User: The target is a DsrE/DsrF-like family protein from Candidatus Izimaplasma: MKKLLVVWKSENEIDISKFIVPFTYNSKAQNWFSGVEVLIWGGSQVVITETPKYQEYVKTFIHNEIPVYACKMCADDTGSTEMLESLGVNVMYTGVYLAEKLNSSDWEVLTI

The starting minibinder has 77 residues: GEEEDEEVEEIADELLEIFDSFESPEDYREFADNYDEIKEFIEKLKDIKDETGDEEYAGKLYQLIFELSILKVIKDQ

Backbone model:
């Protein structure tokens, strides 16, 4: 059974609350995938830092053993690094990480 | 039956509307006393989905399961 990486880019409330988040959580909770990770990439970092409800979504992922990563270049550029780290997000350079997942036969990568 | 299934679907819709109105962790915290009742309802909804195979319930079910997980995280704080 494959693992899932959800690349969360969307800033749209409906994409986030009705698709990205419930699908990511249930992919783990319902064993649709053997492992689930999230990469916060791009403008999503801004809306997460502005929206307490989205911050709670991220904390819920981490509490449920869904690791969350964020692009350090984007986070530094937007001033989001400290806040994302306070949620438990691993802020790092993610280019190689993403490329490895995209080339892996063990992972499905879903970008939204 | 169909009337009971419609009533269950209406309750699910009402719960989803409540959760959709939440803007902050404080809203979840204020609602957290309802955790056990909502968990019991979600179990009933899951049983109906499994017995009927009706995928219309699946979307609402998975959304509510996620919302319940947030309540649990906040309740356990």
């Amino acid at each position: 059974m494959k693992k899932l990486l959800v690349v969360w880019k969307s800033e749209n409330e409906i994409d986030i609350s009705k698709f990205i988040v419930p699908f990511t959580y249930n992919s783990k909770a319902q064993n649709w995938f053997s492992g689930v990770e999230v990469l916060i990439w791009g403008g999503s970092q801004v809306v997460i830092t502005e929206t307490p409800k989205y911050q709670e979504y991220v904390k819920t992922f981490i509490h449920n053993e869904i690791p969350v990563y964020a692009c350090k270049m984007c986070a530094d550029d937007t001033g989001s690094t400290e806040m994302l780290e306070s949620l438990g997000v691993n802020v790092m350079y993610t280019g190689v990480y993403l490329a490895e997942k995209l080339n892996s036969s063990d992972w499905e990568v879903l970008t939204i | 039956g169909e009337e009971e299934d419609e009533e269950v679907e209406e309750i699910a819709d009402e719960l989803l509307e409540i959760f959709d109105s939440f803007e902050s962790p404080e809203d979840y915290r204020e609602f957290a006393d309802n955790y056990d009742e909502i968990k019991e309802f979600i179990e009933k909804l899951k049983d109906i989905k499994d017995e009927t195979g009706d995928e219309e319930y699946a979307g609402k079910l998975y959304q509510l399961i996620f919302e319940l997980s947030i309540l649990k995280v906040i309740k356990d704080q």

Where do they meet?

Expert: The binder's third helix lies across a largely helical target surface, with Phe66 and Ile70 on a patch that includes target Val21, Tyr25, Tyr57 and Thr60. Binder Asp20 and the following loop reach target Lys18 and Lys53. All structures and outcomes here are computed, not measured.

User: Taking that design as the parent sequence, is the I70R mutant predicted to bind better, worse or the same?

Expert: Far worse. Binder Ile70 rests against target Tyr57 and Thr60, whereas the mutant has no reliable placement. A long, charged arginine probably fits poorly there.

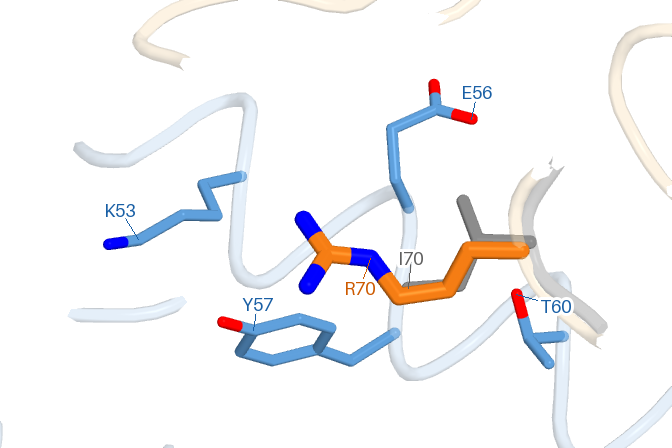
I70R beside target Lys53, Glu56, Tyr57 and Thr60, with the old side chain gray, the new one orange and target residues blue. The close-ups each come from a single predicted structure, whose polar contacts are dashed; the description keeps to bonds found in a majority of the models.

User: Up, down or flat: how does F66G affect predicted binding?

Expert: Flat. Binder Phe66 covers target Val21, Pro22, Tyr25 and Tyr57, while glycine only grazes Tyr25 and Asn26. New contacts may compensate: binder Ile65 meets target Tyr25, and binder Gln77 hydrogen-bonds to target Glu56. Ties leave the parent sequence unchanged.

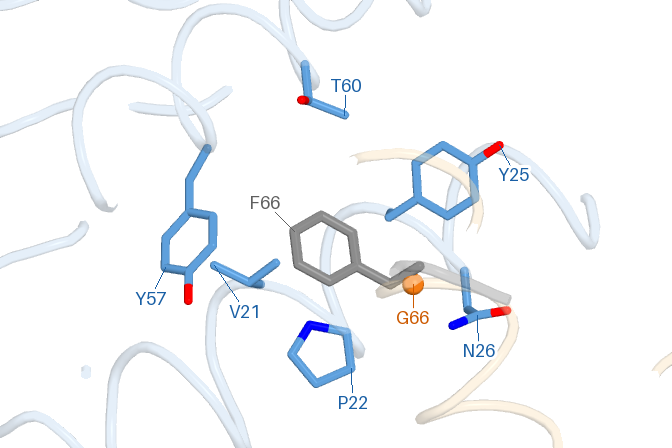
F66G near target Val21, Pro22, Tyr25 and Tyr57.

User: Does F66Y help or hurt modelled binding?

Expert: It hurts badly, leaving no dependable complex. Tyrosine adds only a hydroxyl, but burying that polar group near target Val21 and Tyr25 may be costly, or there may be no room.

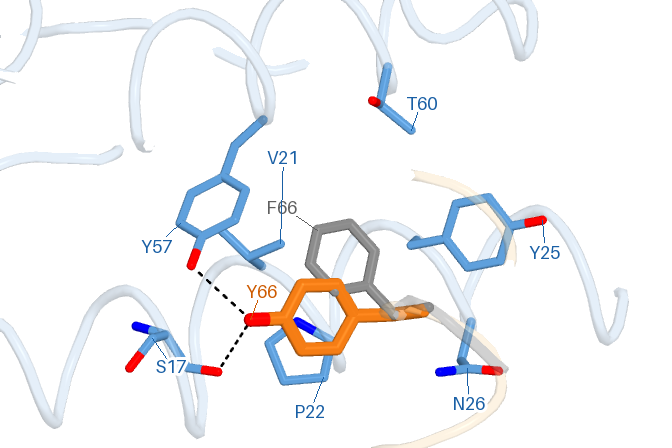
F66Y near target Val21, Pro22, Tyr25 and Tyr57.

User: Can D20N out-bind the parent sequence in the predictions?

Expert: No, it falls short. Binder Asp20's salt bridge with target Lys18 becomes a hydrogen bond, and binder Gln63 loses contact with target Pro22. The negative charge seems to matter.

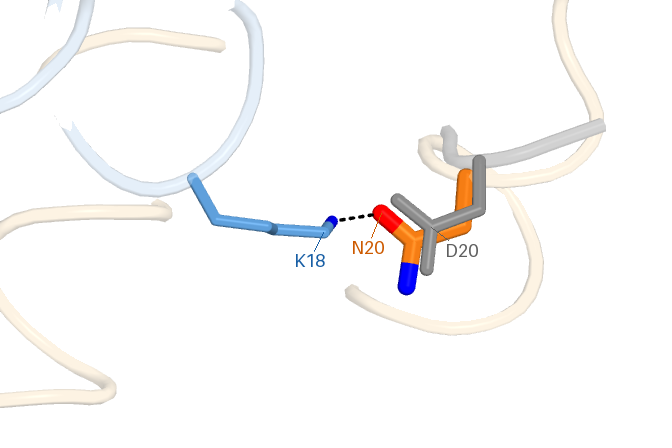
D20N with target Lys18.

User: Label S69Q as a predicted gain, loss or neutral.

Expert: Neutral. Binder Ser69 touches target Tyr25, while glutamine hydrogen-bonds to both Tyr25 and Asn64. Binder Tyr28 also meets target Lys53, but binder Ile70 leaves target Thr60, perhaps cancelling the benefit.

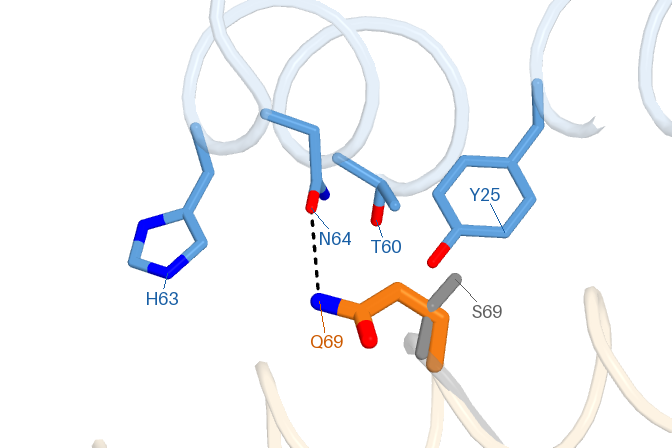
S69Q with target Tyr25, Thr60, His63 and Asn64.

User: Is S24I expected to bind better, worse or the same?

Expert: Far worse. Binder Ser24, in the loop, only brushes target Pro52, yet the mutant cannot be placed with confidence. That faint contact doesn't explain the drop.

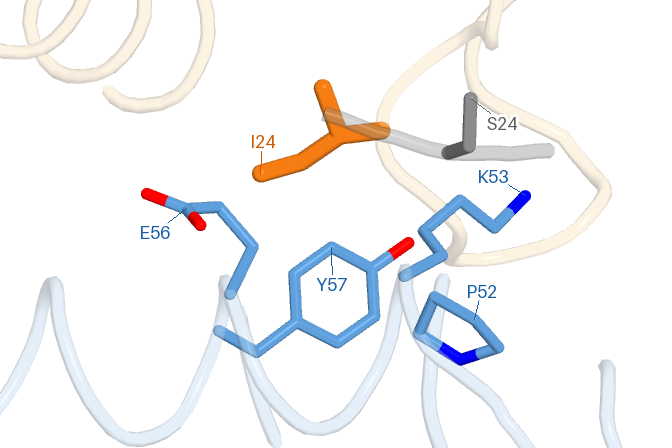
S24I overlaid on the parent's pose, near target Pro52, Lys53, Glu56 and Tyr57.

User: Does D20E send computed binding up or down, or leave it flat?

Expert: Flat. Glutamate keeps the salt bridge to target Lys18 and adds a backbone hydrogen bond with target Lys53. Either acid appears to serve.

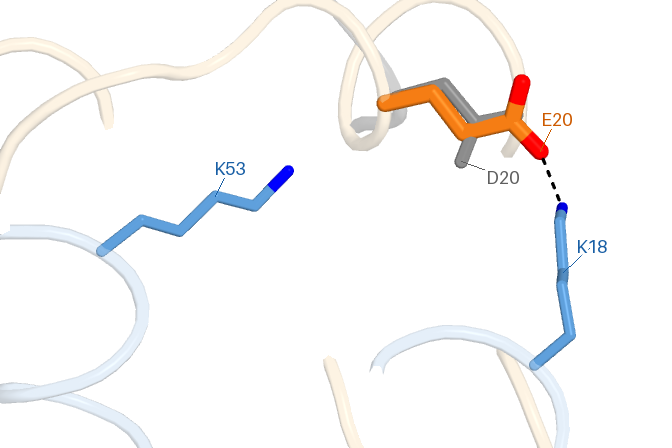
D20E with target Lys18 and Lys53.

User: Is S24D predicted to help or hurt?

Expert: Neither. Like serine, aspartate skims target Pro52, although binder Ile74 loses contact with target Glu56. This loop position may prefer small polar residues, which often suit turns.

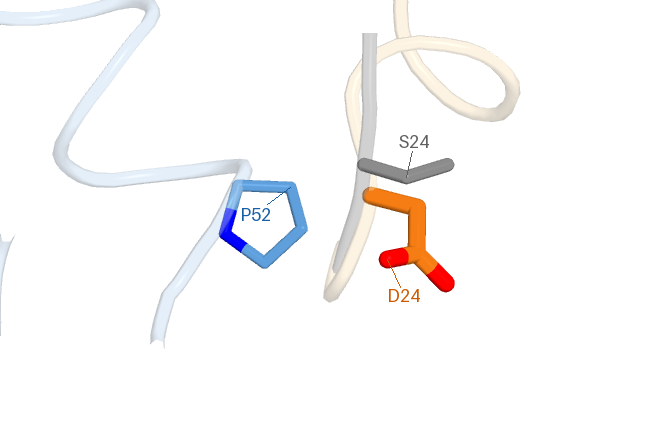
S24D with target Pro52.

User: Can a mutant with I65H and S69W out-bind the parent sequence?

Expert: No, it is predicted to fall far short. Binder Ile65 lightly touches target Tyr25, Asn26 and Gln30, and binder Ser69 sits against that tyrosine. The mutant has no trustworthy pose. Tryptophan may crowd the helix face, but neither replacement is tested alone.

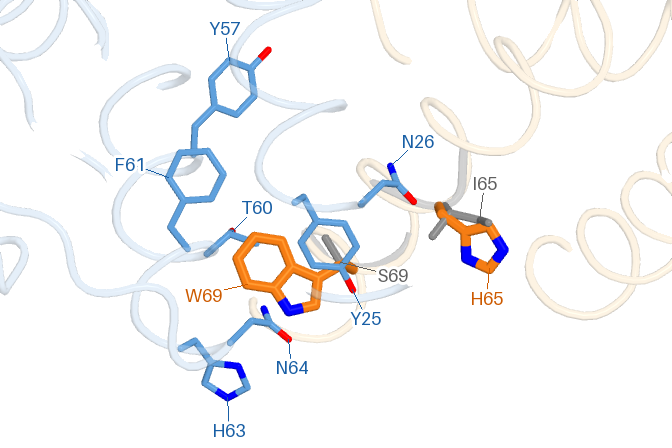
I65H and S69W overlaid on the parent's pose, near target Tyr25, Asn26, Thr60 and Phe61.

User: Is I70V a gain, a loss or neutral for predicted binding?

Expert: A large gain, and this mutant becomes the parent sequence. Valine keeps isoleucine's contacts with target Tyr57 and Thr60, and binder Ile65 now rests on target Tyr25. Removing one carbon while staying nonpolar may let the helix seat better.

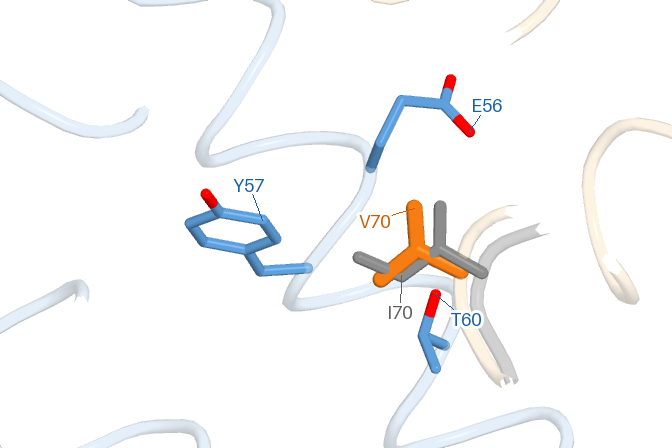
I70V with target Glu56, Tyr57 and Thr60.

User: Is F22H better, worse or the same against this new parent sequence?

Expert: Worse, by prediction. Both residues in this binder loop hydrogen-bond to target Lys53 through the backbone, so the contacts leave the decline unexplained.

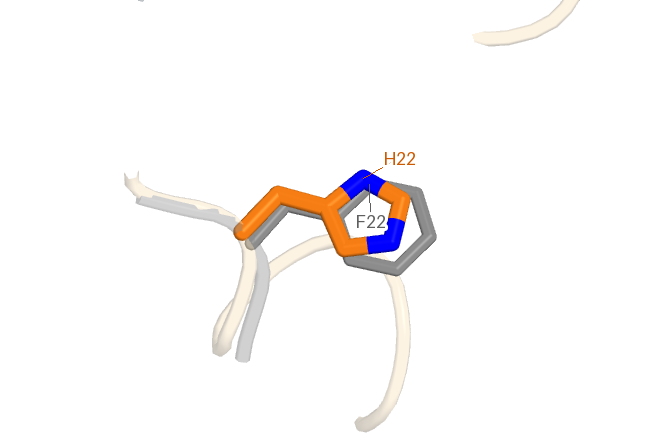
F22H, with no target residue close enough to draw.

User: Up, down or flat for D20F with Y62Q?

Expert: Predicted binding is sharply down, with no credible pose. Binder Asp20 pairs with target Lys18, and binder Tyr62 lies against target Asn26, Gln30 and Trp32. Losing the charge, the ring or both could be responsible.

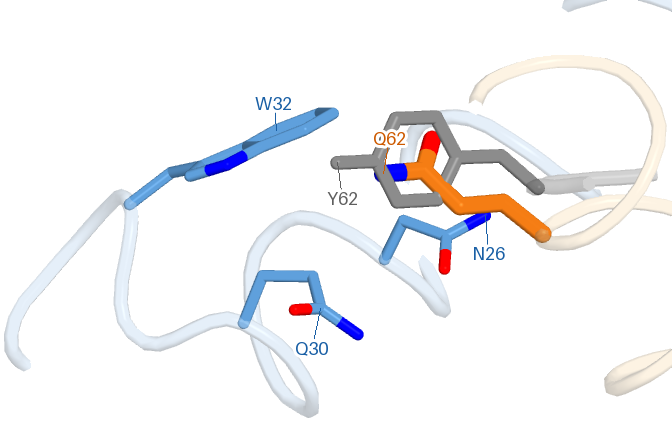
Y62Q with target Asn26, Gln30 and Trp32.

User: Does combining S24P and F66Y help or hurt?

Expert: It greatly hurts predicted binding. In the parent sequence, Ser24 grazes target Lys53 and Phe66 occupies the nonpolar patch; the mutant's placement is uncertain. This echoes F66Y alone, though proline could also distort the loop.

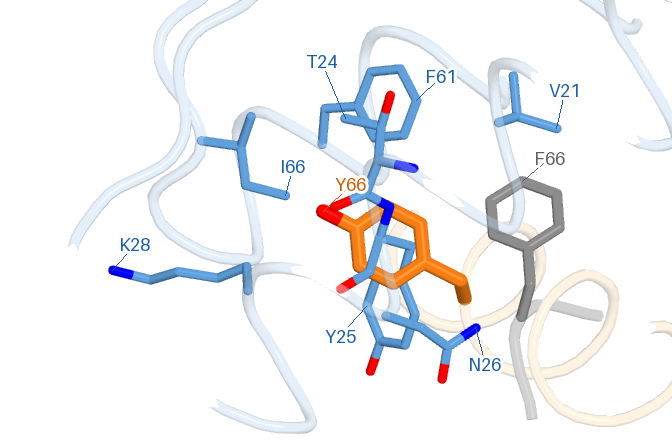
F66Y overlaid on the parent's pose, near target Val21, Thr24, Tyr25 and Phe61.

User: Can I74V out-bind the parent sequence?

Expert: No, it ties in the predictions. Near the end of the binder's third helix, either side chain leans on target Glu56, so the extra carbon seems dispensable. Ile74 stays.

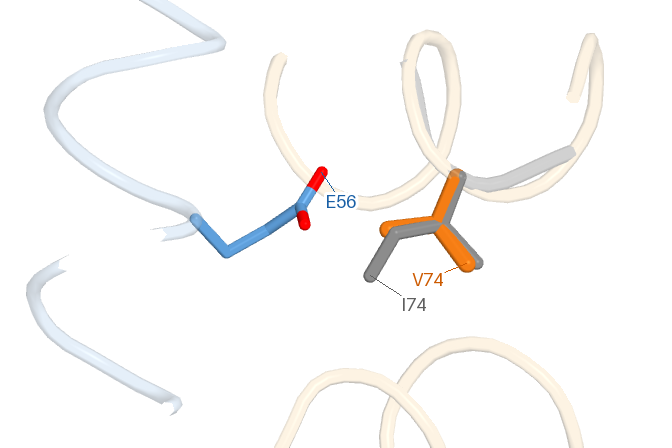
I74V with target Glu56.

User: Label F22A with V73Y as gain, loss or neutral.

Expert: A predicted gain, and both enter the parent sequence. Binder Ala22 keeps the backbone bond to target Lys53. Binder Tyr73 trades valine's contact with target Thr60 for Lys59 and retains His63, plausibly offering both a broader surface.

Binder Asp20 and Glu23 gain backbone bonds with target Lys53, and binder Phe66 reaches target Phe61, while binder Pro25 leaves target Pro52. Neither replacement can be credited separately.

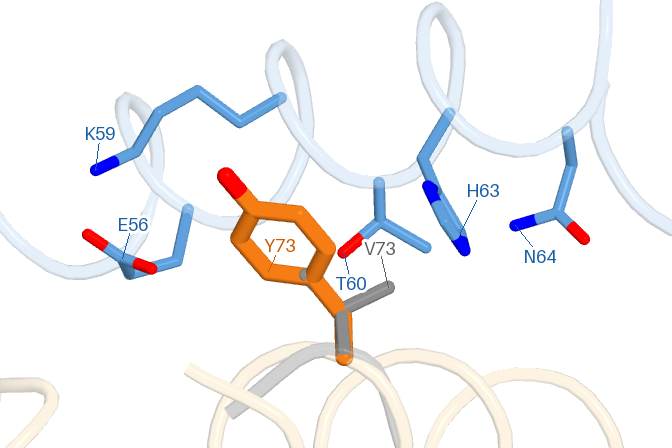
V73Y with target Lys59, Thr60 and His63.

User: Is S69A predicted to bind better, worse or the same?

Expert: Better, so it is carried forward. Alanine keeps serine's contact with target Tyr25, while binder Gln63 switches its hydrogen bond from target Ser17's backbone to Lys18. Alanine favors helices, and its methyl group probably suits the aromatic neighbor.

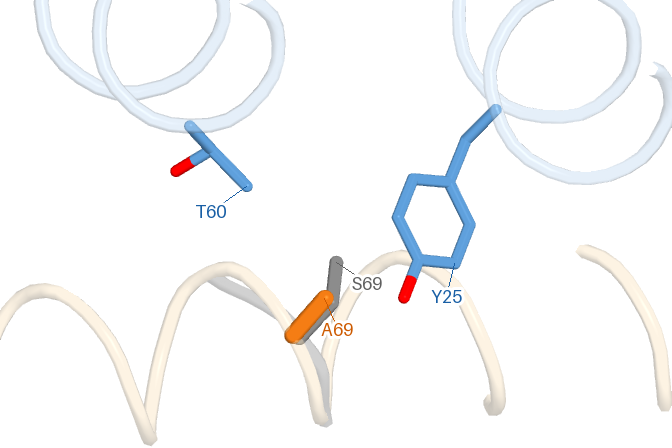
S69A with target Tyr25 and Thr60.

User: Up, down or flat: what do E23V and Y62H together do to predicted binding?

Expert: Flat, so neither is kept. Binder Val23 preserves the backbone-to-backbone bond with target Lys53. Binder His62 retains tyrosine's contacts with target Asn26 and Trp32 but loses Gln30, and binder Glu67 gains a hydrogen bond to target Tyr57. A smaller ring appears adequate in this pairing.

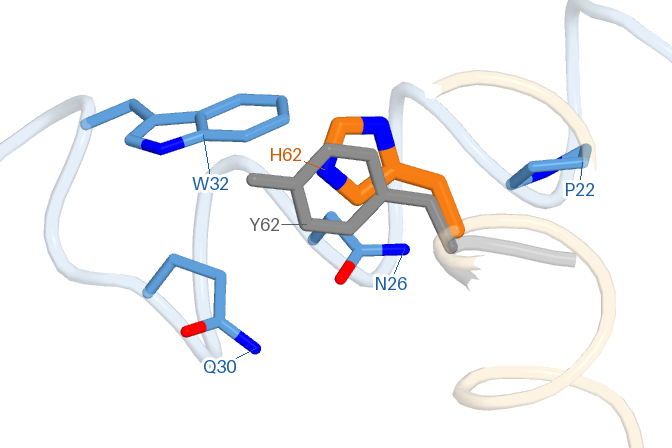
Y62H with target Pro22, Asn26, Gln30 and Trp32.

User: Which design comes out best overall?

Expert: The one carrying F22A, S69A, I70V and V73Y, which has a confidently modelled interface and is predicted to bind far better than the start: GEEEDEEVEEIADELLEIFDSAESPEDYREFADNYDEIKEFIEKLKDIKDETGDEEYAGKLYQLIFELAVLKYIKDQ

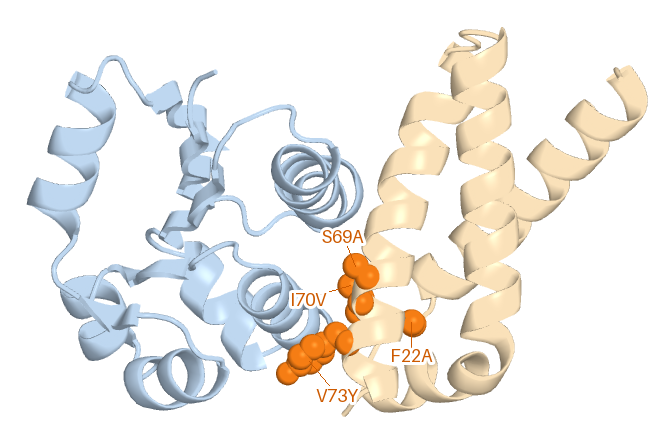
The final complex, with the target pale blue, the binder pale orange and the replaced side chains as orange spheres.

User: What does this target want from a binder?

Expert: The predictions favor a helix with compact nonpolar residues at its center: Ala69 against target Tyr25, and Val70 against target Tyr57 and Thr60. Rings flank them. Binder Phe66 covers target Val21, Tyr25, Tyr57 and Phe61, although glycine ties with it in the starting design. Binder Tyr62 lies on target Asn26 and Trp32, and binder Tyr73, favored together with Ala22, meets target Lys59 and His63.

Beyond that helix, they favor an acid at binder position 20 for target Lys18, and a loop that offers its backbone to target Lys53, with a small polar residue at binder position 24.

On the binder, they disfavor arginine at 70, tyrosine at 66, isoleucine at 24, histidine at 22, loss of the charge at 20, and His65 combined with Trp69.